# Minibinder variants against a Spo0A C-terminal domain-containing protein

The target is the sporulation initiation factor Spo0A C-terminal domain-containing protein from Lachnospiraceae.

Target sequence: MHNETGKKVEQMVSHMMLDMGVPAHLKGYRYVRSAVLIAEEDMKVVGSVTKLLYPEIAKQYNTTDCKVERAIRNAIEISWERGNKETFERLFGYCVKSGQGRPTNSEYIAAIADTIRIQMSCS

Starting minibinder: MRKEVLDLKKRLDDKMYEIYEESPELYKEVMKELEKNGGVSLKQTIAEILADPDESDDERIALLEAELLRLKRMAKEVKKRMAK

Backbone model:
């Protein structure tokens, strides 16, 4: 995250999150962005968010994994309510088809991270 | 503490009461679903949001709004499931 590639990825993530309606001033915004950046480099973390992802973010921000999970959950809830519905249909149409409603925290993070990975591979 | 924070707390309490009045069984299932994966009750979550001295009132408003949205969504989903 301290090189030019990391800054470009950070900008791409921020653009997607704003389009998805995540309020930029909230702690959940920062935590989702960090979660996506970690997952983009190592997608295994989204398979074990409680054991791998949330503790790493909690360490970064000197908080607890419970507070990280809560802030992320709440940011996604707001995003799902307010964000661009066409973007969500493209990214999470499988959640709509399955009748699940909003994606889980891990599904949300994984979809953004995967989109960034694809865009970065088209250099 | 800003009036908007207290208003949202009241709206959450009112919604929980509304769900319970509709059906105690529905209320029980909704609360159970909200505790999944986090292990913490909705009432405890609200208390922690209000009690955290490091949260600004703007953050409290956003967190409580999200919890109210989550409660409404879960009530709708559980009610639909029980009707089958």

All structures and binding outcomes here come from predictions of the complex, not from measurements.

## Trial 1: L63T, L69K, E77S

Checked in silico, L63T with L69K and E77S looks like a downgrade. On binder helix 4, Leu63 rests against target Asn74, Leu69 lies against target Glu81, and Glu77 grazes target Gln100 and Gly101. The variant cannot be placed reliably on the target. Trading leucines for polar side chains may cost packing, but the substitutions are not tested separately. The start remains the running best.

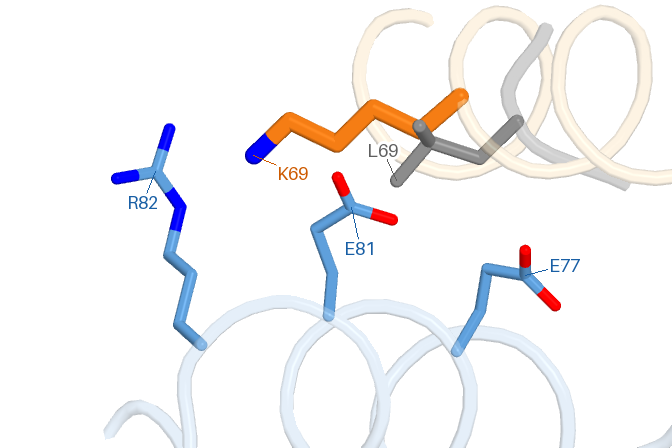
L69K near target Glu77, Glu81 and Arg82, with the old side chain in gray, the new one in orange and target residues in blue. Dashes in these pictures mark polar contacts in a single prediction; the text follows the consensus of the predictions, so the two can differ.

## Trial 2: R73S

With R73S, the predicted association with the target deteriorates. Binder Arg73, on helix 4, forms a salt bridge with target Glu77 and lies against target Arg102 despite their shared charge. Serine is short and neutral, so it probably gives up both the bridge and the packing, although the modelled complex is too uncertain to show this. The binder keeps its arginine.

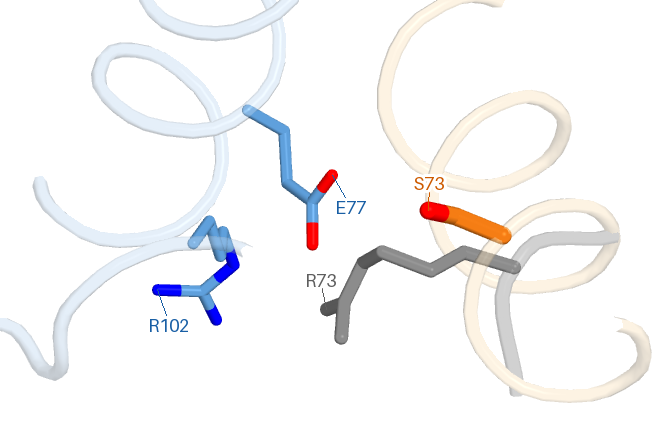
R73S with target Glu77 and Arg102.

## Trial 3: A66L, R70A

As for A66L with R70A, the binder is predicted to end up binding worse. On binder helix 4, Ala66 fits against target Asn74 and Ile78, while Arg70 lies along target Arg73 and Glu77. No dependable arrangement emerges for the variant. Leucine may crowd a spot suited to a methyl group, or alanine may be too short to replace the arginine's packing. Neither substitution is kept.

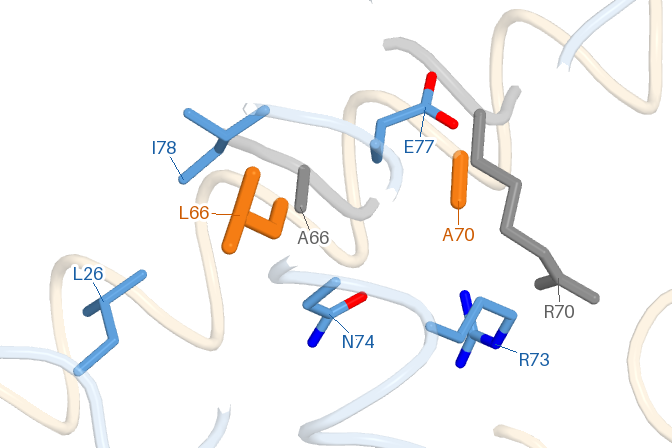
A66L and R70A with target Leu26, Arg73, Asn74, Glu77 and Ile78.

## Trial 4: E48T

The binder bearing E48T underperforms the running best in the prediction. Binder Glu48, on helix 3, makes a salt bridge with target Arg70. The variant's placement is uncertain, but threonine has neither the charge nor the reach of glutamate, so loss of that bridge is a likely cause. Glu48 stays.

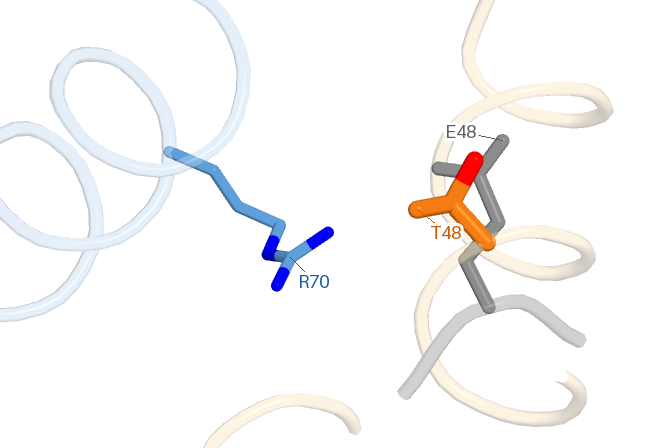
E48T with target Arg70.

## Trial 5: L63M

The L63M variant shows improved predicted binding. Binder Leu63 sits against target Asn74, whereas methionine only brushes target Arg70 and Asn74. An unbranched, flexible side chain may settle more easily beside this target helix, though the contacts themselves do not explain the gain. This variant becomes the running best.

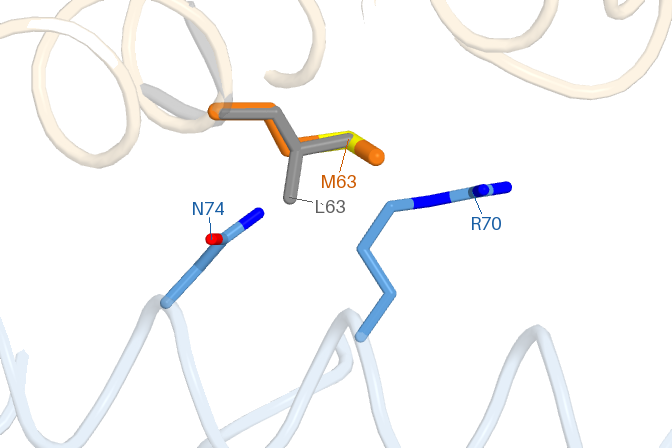
L63M with target Arg70 and Asn74.

## Trial 6: E48W

Checked in silico, E48W looks like a large downgrade. Tryptophan puts a bulky, neutral ring where binder Glu48 pairs with target Arg70, and no trustworthy complex results. Since a small and a large neutral residue both fare worse here, the negative charge is probably what matters. The substitution is dropped.

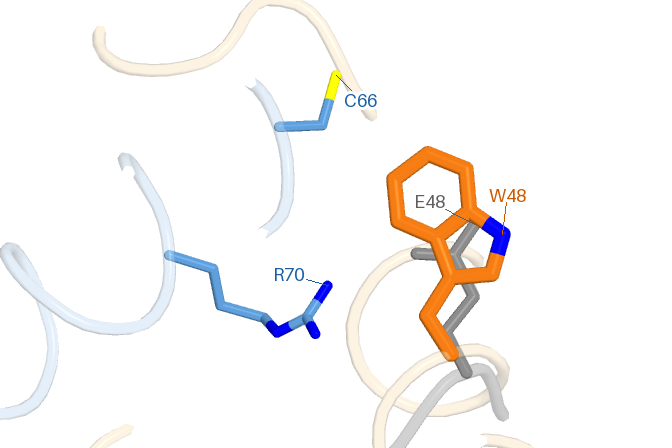
E48W with target Cys66 and Arg70.

## Trial 7: D52L

With D52L, the modelled association deteriorates sharply. Binder Asp52, in the loop between helices 3 and 4, forms a salt bridge with target Lys67. The prediction does not settle on a binding mode for the variant. Leucine cannot offer the lysine a countercharge, which plausibly accounts for the loss, and Asp52 is retained.

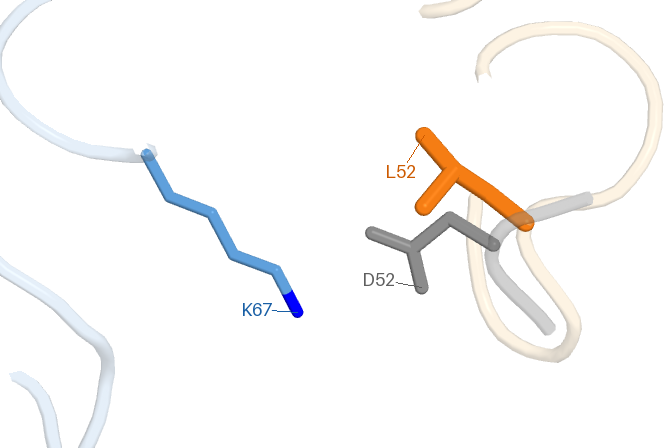
D52L with target Lys67.

## Trial 8: M63L, A66V, L69K

As for M63L with A66V and L69K, the binder is expected to bind far worse. These helix 4 substitutions undo the favorable methionine, add a branched side chain facing target Asn74 and Ile78, and replace the leucine beside target Glu81. Lysine might seem a natural partner for that glutamate, yet here, as in trial 1, a variant carrying it has no reliable placement. The cost cannot be divided among the substitutions, and none is kept.

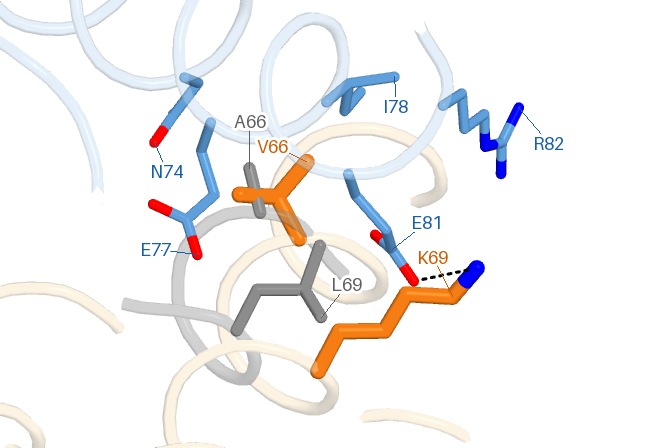
A66V and L69K with target Asn74, Glu77, Ile78, Glu81 and Arg82.

## Trial 9: D54K, R70D

The binder bearing D54K and R70D is computed to underperform the running best. Binder loop position 54 grazes target Lys27 with either side chain. At binder position 70, aspartate removes the positive charge near target Arg73, but gives up the arginine's packing and brings a negative charge close to target Glu77. That exchange may outweigh the new packing of binder Asn37 on target Arg73 and binder Leu69 on target Glu77. The running best is unchanged.

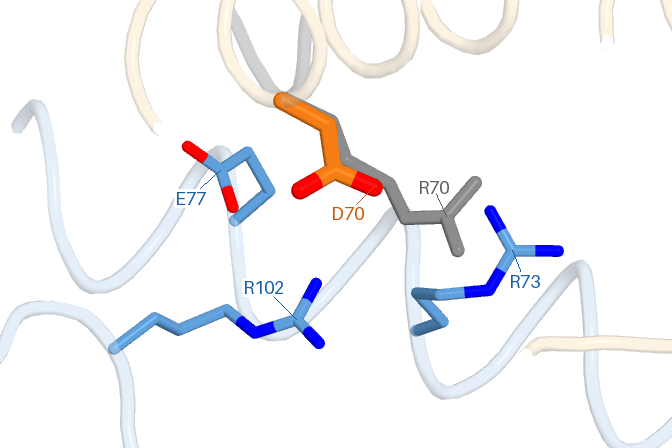
R70D with target Arg73, Glu77 and Arg102.

## Trial 10: E65K, L69A, K76R

The variant with E65K, L69A and K76R shows greatly reduced predicted binding. On binder helix 4, Glu65 pairs with target Arg82, Leu69 leans on target Glu81, and Lys76 has no lasting contact. The variant's geometry is unresolved. Reversing the charge opposite the arginine and shortening the leucine are both plausible causes, though neither is isolated. All three substitutions are discarded.

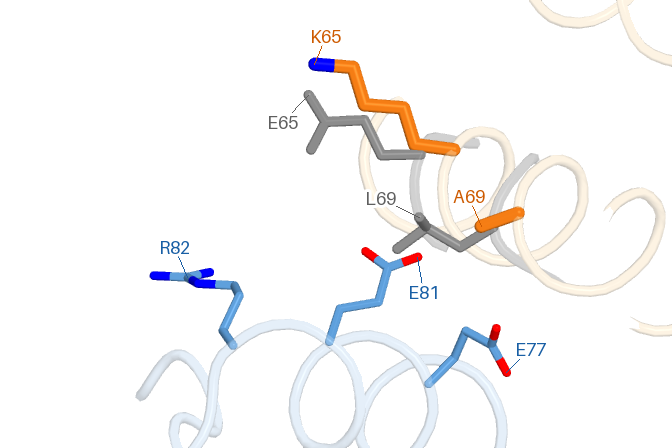
L69A and E65K with target Glu77, Glu81 and Arg82.

## Trial 11: N37E

Checked in silico, N37E looks like an upgrade. Binder Asn37, on helix 2, has no consistent contact in the running best, while glutamate just reaches target Glu69 and Arg102. An extra negative charge may suit this arginine-rich face, but such faint contacts, including one with another acid, leave the reason unclear. N37E joins L63M in the running best.

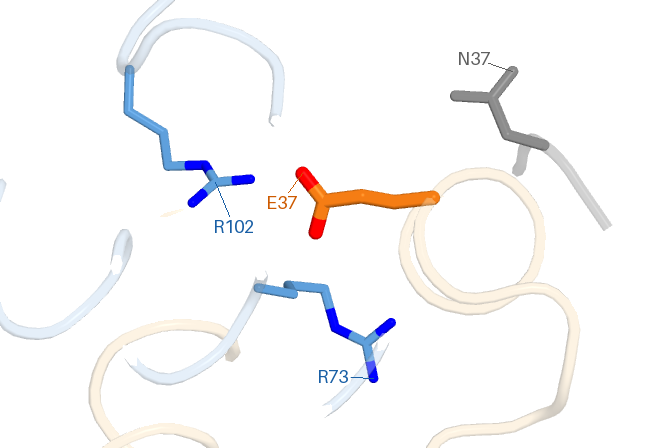
N37E with target Arg73 and Arg102, the old binder superimposed on the new pose.

## Trial 12: D52T, A66L

With D52T and A66L, the predicted association deteriorates greatly. Threonine removes the binder loop's charge opposite target Lys67, and leucine adds bulk where alanine meets target Asn74 and Ile78. No credible arrangement is available to show the new contacts. Both positions also change in earlier unfavorable variants, so either substitution could be responsible, and neither is carried forward.

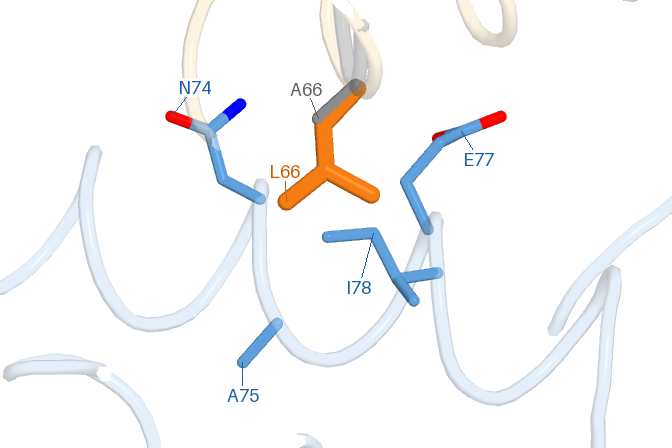
A66L with target Asn74, Ala75, Glu77 and Ile78, the variant superimposed on the earlier design's pose.

## Trial 13: T45A, E77I

As for T45A with E77I, the binder ends up binding better in the model. Binder position 45, on helix 3, skims target Arg70 before and after. Binder Glu77 only brushes the target loop from Gln100 to Arg102, whereas isoleucine settles against target Gly99 and Gln100, suggesting that a nonpolar side chain suits this loop. Binder Arg73 also gains a hydrogen bond to the target Gln100 backbone, and binder Glu48 gains packing against target Arg70. Both substitutions enter the running best, their separate contributions unknown.

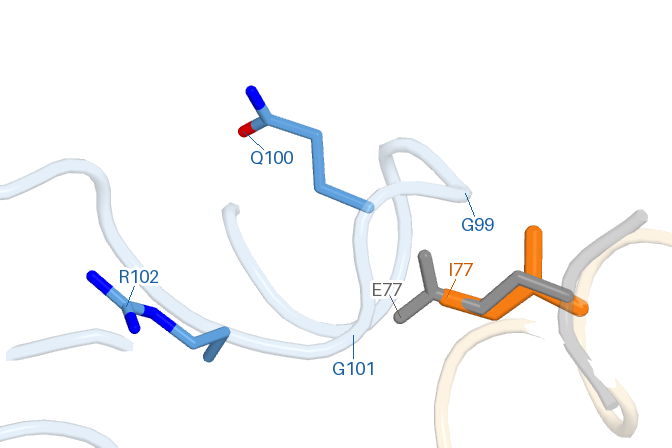
E77I with target Gly99, Gln100, Gly101 and Arg102.

## Trial 14: G38D, E67N, A83S

The binder bearing G38D, E67N and A83S falls far below the running best in the prediction. Binder Glu67, on helix 4, forms a salt bridge with target Arg73, while asparagine merely grazes target Asn74. On binder helix 2, Gly38 hardly meets the target, but Asp38 takes over the bridge. Binder position 83 makes no regular contact either way.

Binder Met63 loses the packing it has by now on target Arg70, and binder Arg73 and Ile77 lose their hydrogen bond and packing with target Gln100. A bridge from position 38 apparently does not make up for these changes, and nothing is kept.

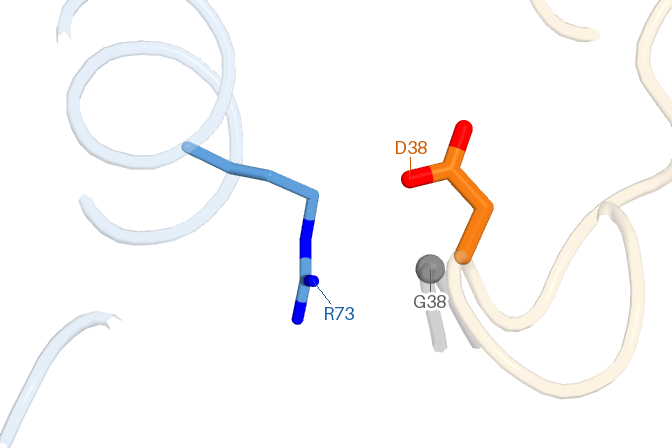
G38D with target Arg73.

## Trial 15: K15L, G38D, E67R

The variant with K15L, G38D and E67R shows much weaker computed binding. Binder position 15, on helix 1, stays out of steady contact. Binder Arg67 hydrogen-bonds to target Asn74 and lies against target Glu77, but replaces a salt bridge with positive charge near target Arg73 and Arg102. Binder Asp38 pairs with target Arg102 while approaching the like charge of target Glu77.

The binder shifts. Its Ala66 and Arg70 gain interactions with target Glu77, but its Asp52 loses the bridge to target Lys67, and packing on target Leu26 and Lys27 is lost. Repulsion may drive the movement. The running best stands.

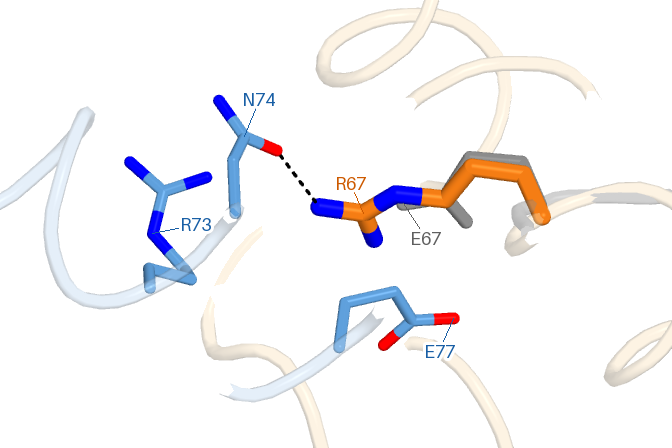
E67R with target Arg73, Asn74 and Glu77, the old binder superimposed on the new pose.

## Trial 16: A45T, E55Q

Checked in silico, A45T with E55Q looks like a wash. The restored binder Thr45 rests against target Arg70, while glutamine at binder loop position 55 gives up the salt bridge to target Lys27. Binder Glu59 takes over that bridge, and the binder Asp54 backbone hydrogen-bonds to the same lysine. These gains may be offset by lost packing on target Leu26 and lost hydrogen bonds to the target backbone at Lys27 and Gln100. Neither substitution is adopted.

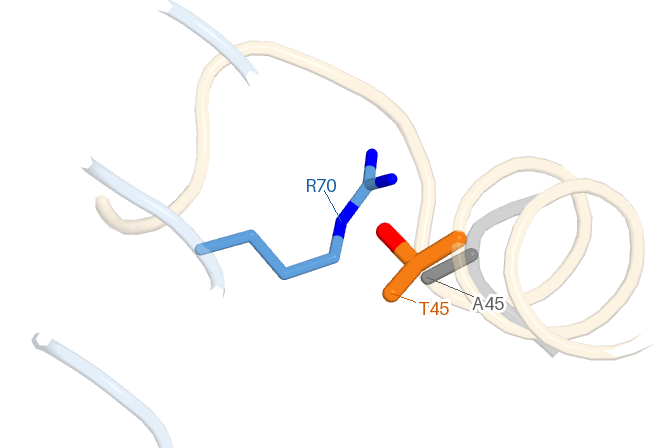
A45T with target Arg70.

## Trial 17: E67Y

With E67Y, the modelled association becomes far weaker. Tyrosine hydrogen-bonds to target Asn74 and lies against target Glu77, but cannot keep the salt bridge to target Arg73. Binder Glu48 and Met63 lose packing on target Arg70, as does binder Ala66 on target Asn74. New salt bridges from the binder loop to target Lys67 and Arg70 do not compensate. Together with trials 14 and 15, this single substitution points to a need for negative charge at binder position 67, so Glu67 stays.

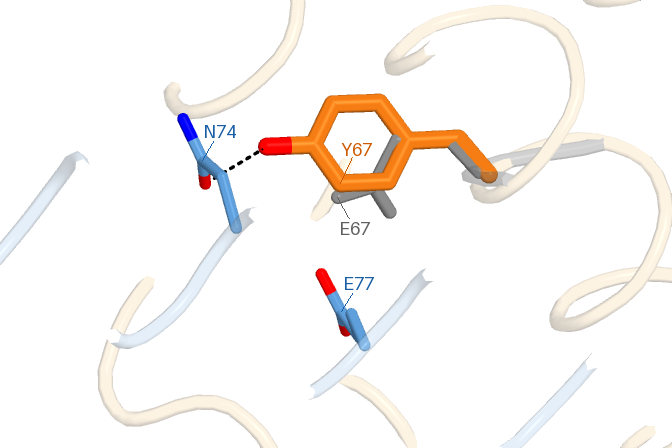
E67Y with target Asn74 and Glu77, the old binder superimposed on the new pose.

## Trial 18: R11K, K32E, E55Y

As for R11K with K32E and E55Y, the binder is predicted to bind better. Binder positions 11 and 32, on helices 1 and 2, have no persistent target contact before or after. Binder Tyr55 gives up the glutamate's salt bridge and only skims target Lys27 and Lys67. Binder Glu59 trades its packing and hydrogen bond with target Lys27 for a salt bridge, the binder Asp54 backbone hydrogen-bonds to that lysine, and binder Glu37 settles against target Arg73. This rearrangement may help, but no single substitution can be credited. All three are kept.

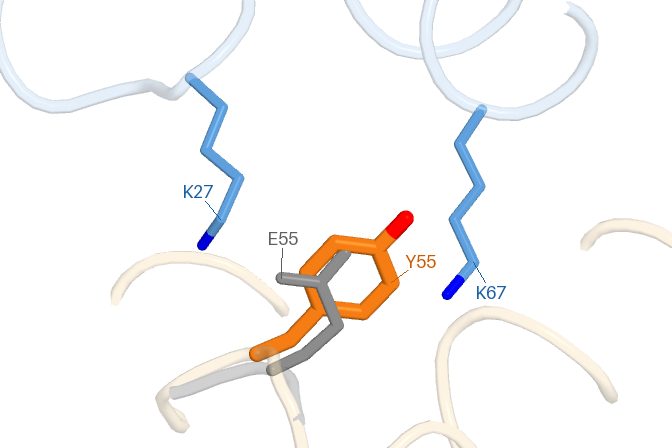
E55Y with target Lys27 and Lys67.

## Overall best

The trial 18 variant ranks highest, with predicted binding far better than the start and a confidently modelled interface. It carries R11K, K32E, N37E, T45A, E55Y, L63M and E77I.

Final sequence: MRKEVLDLKKKLDDKMYEIYEESPELYKEVMEELEKEGGVSLKQAIAEILADPDYSDDERIAMLEAELLRLKRMAKIVKKRMAK

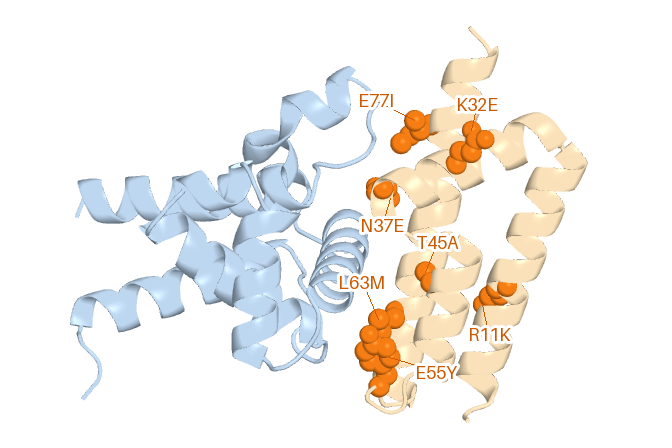
The final complex, with the target in pale blue, the binder in pale orange and side chains that differ from the start as orange spheres.

## What this target wants from a binder

The predictions favor acidic side chains facing the target's basic residues: binder Glu48 opposite target Arg70, Asp52 opposite target Lys67, and Glu67 opposite target Arg73. Single substitutions support each of these, as well as binder Arg73 opposite target Glu77. Binder Glu65 and Glu59 extend the pattern to target Arg82 and Lys27 on less direct evidence, and glutamate is also favored at binder position 37.

For packing, the predictions favor methionine over leucine at binder position 63. Combined substitutions suggest that the binder does best with a small alanine at 66, leucine at 69, a long arginine at 70 and isoleucine at 77. Binder Ile49 and Ala62 rest on target Arg70 and Leu26 but are never varied, while the charge at binder position 55 appears dispensable.

The predictions disfavor neutralizing or reversing the main charge pairs, even when new contacts form elsewhere. With less certainty, they also argue against enlarging binder Ala66 or replacing binder Leu69 with a short or charged side chain.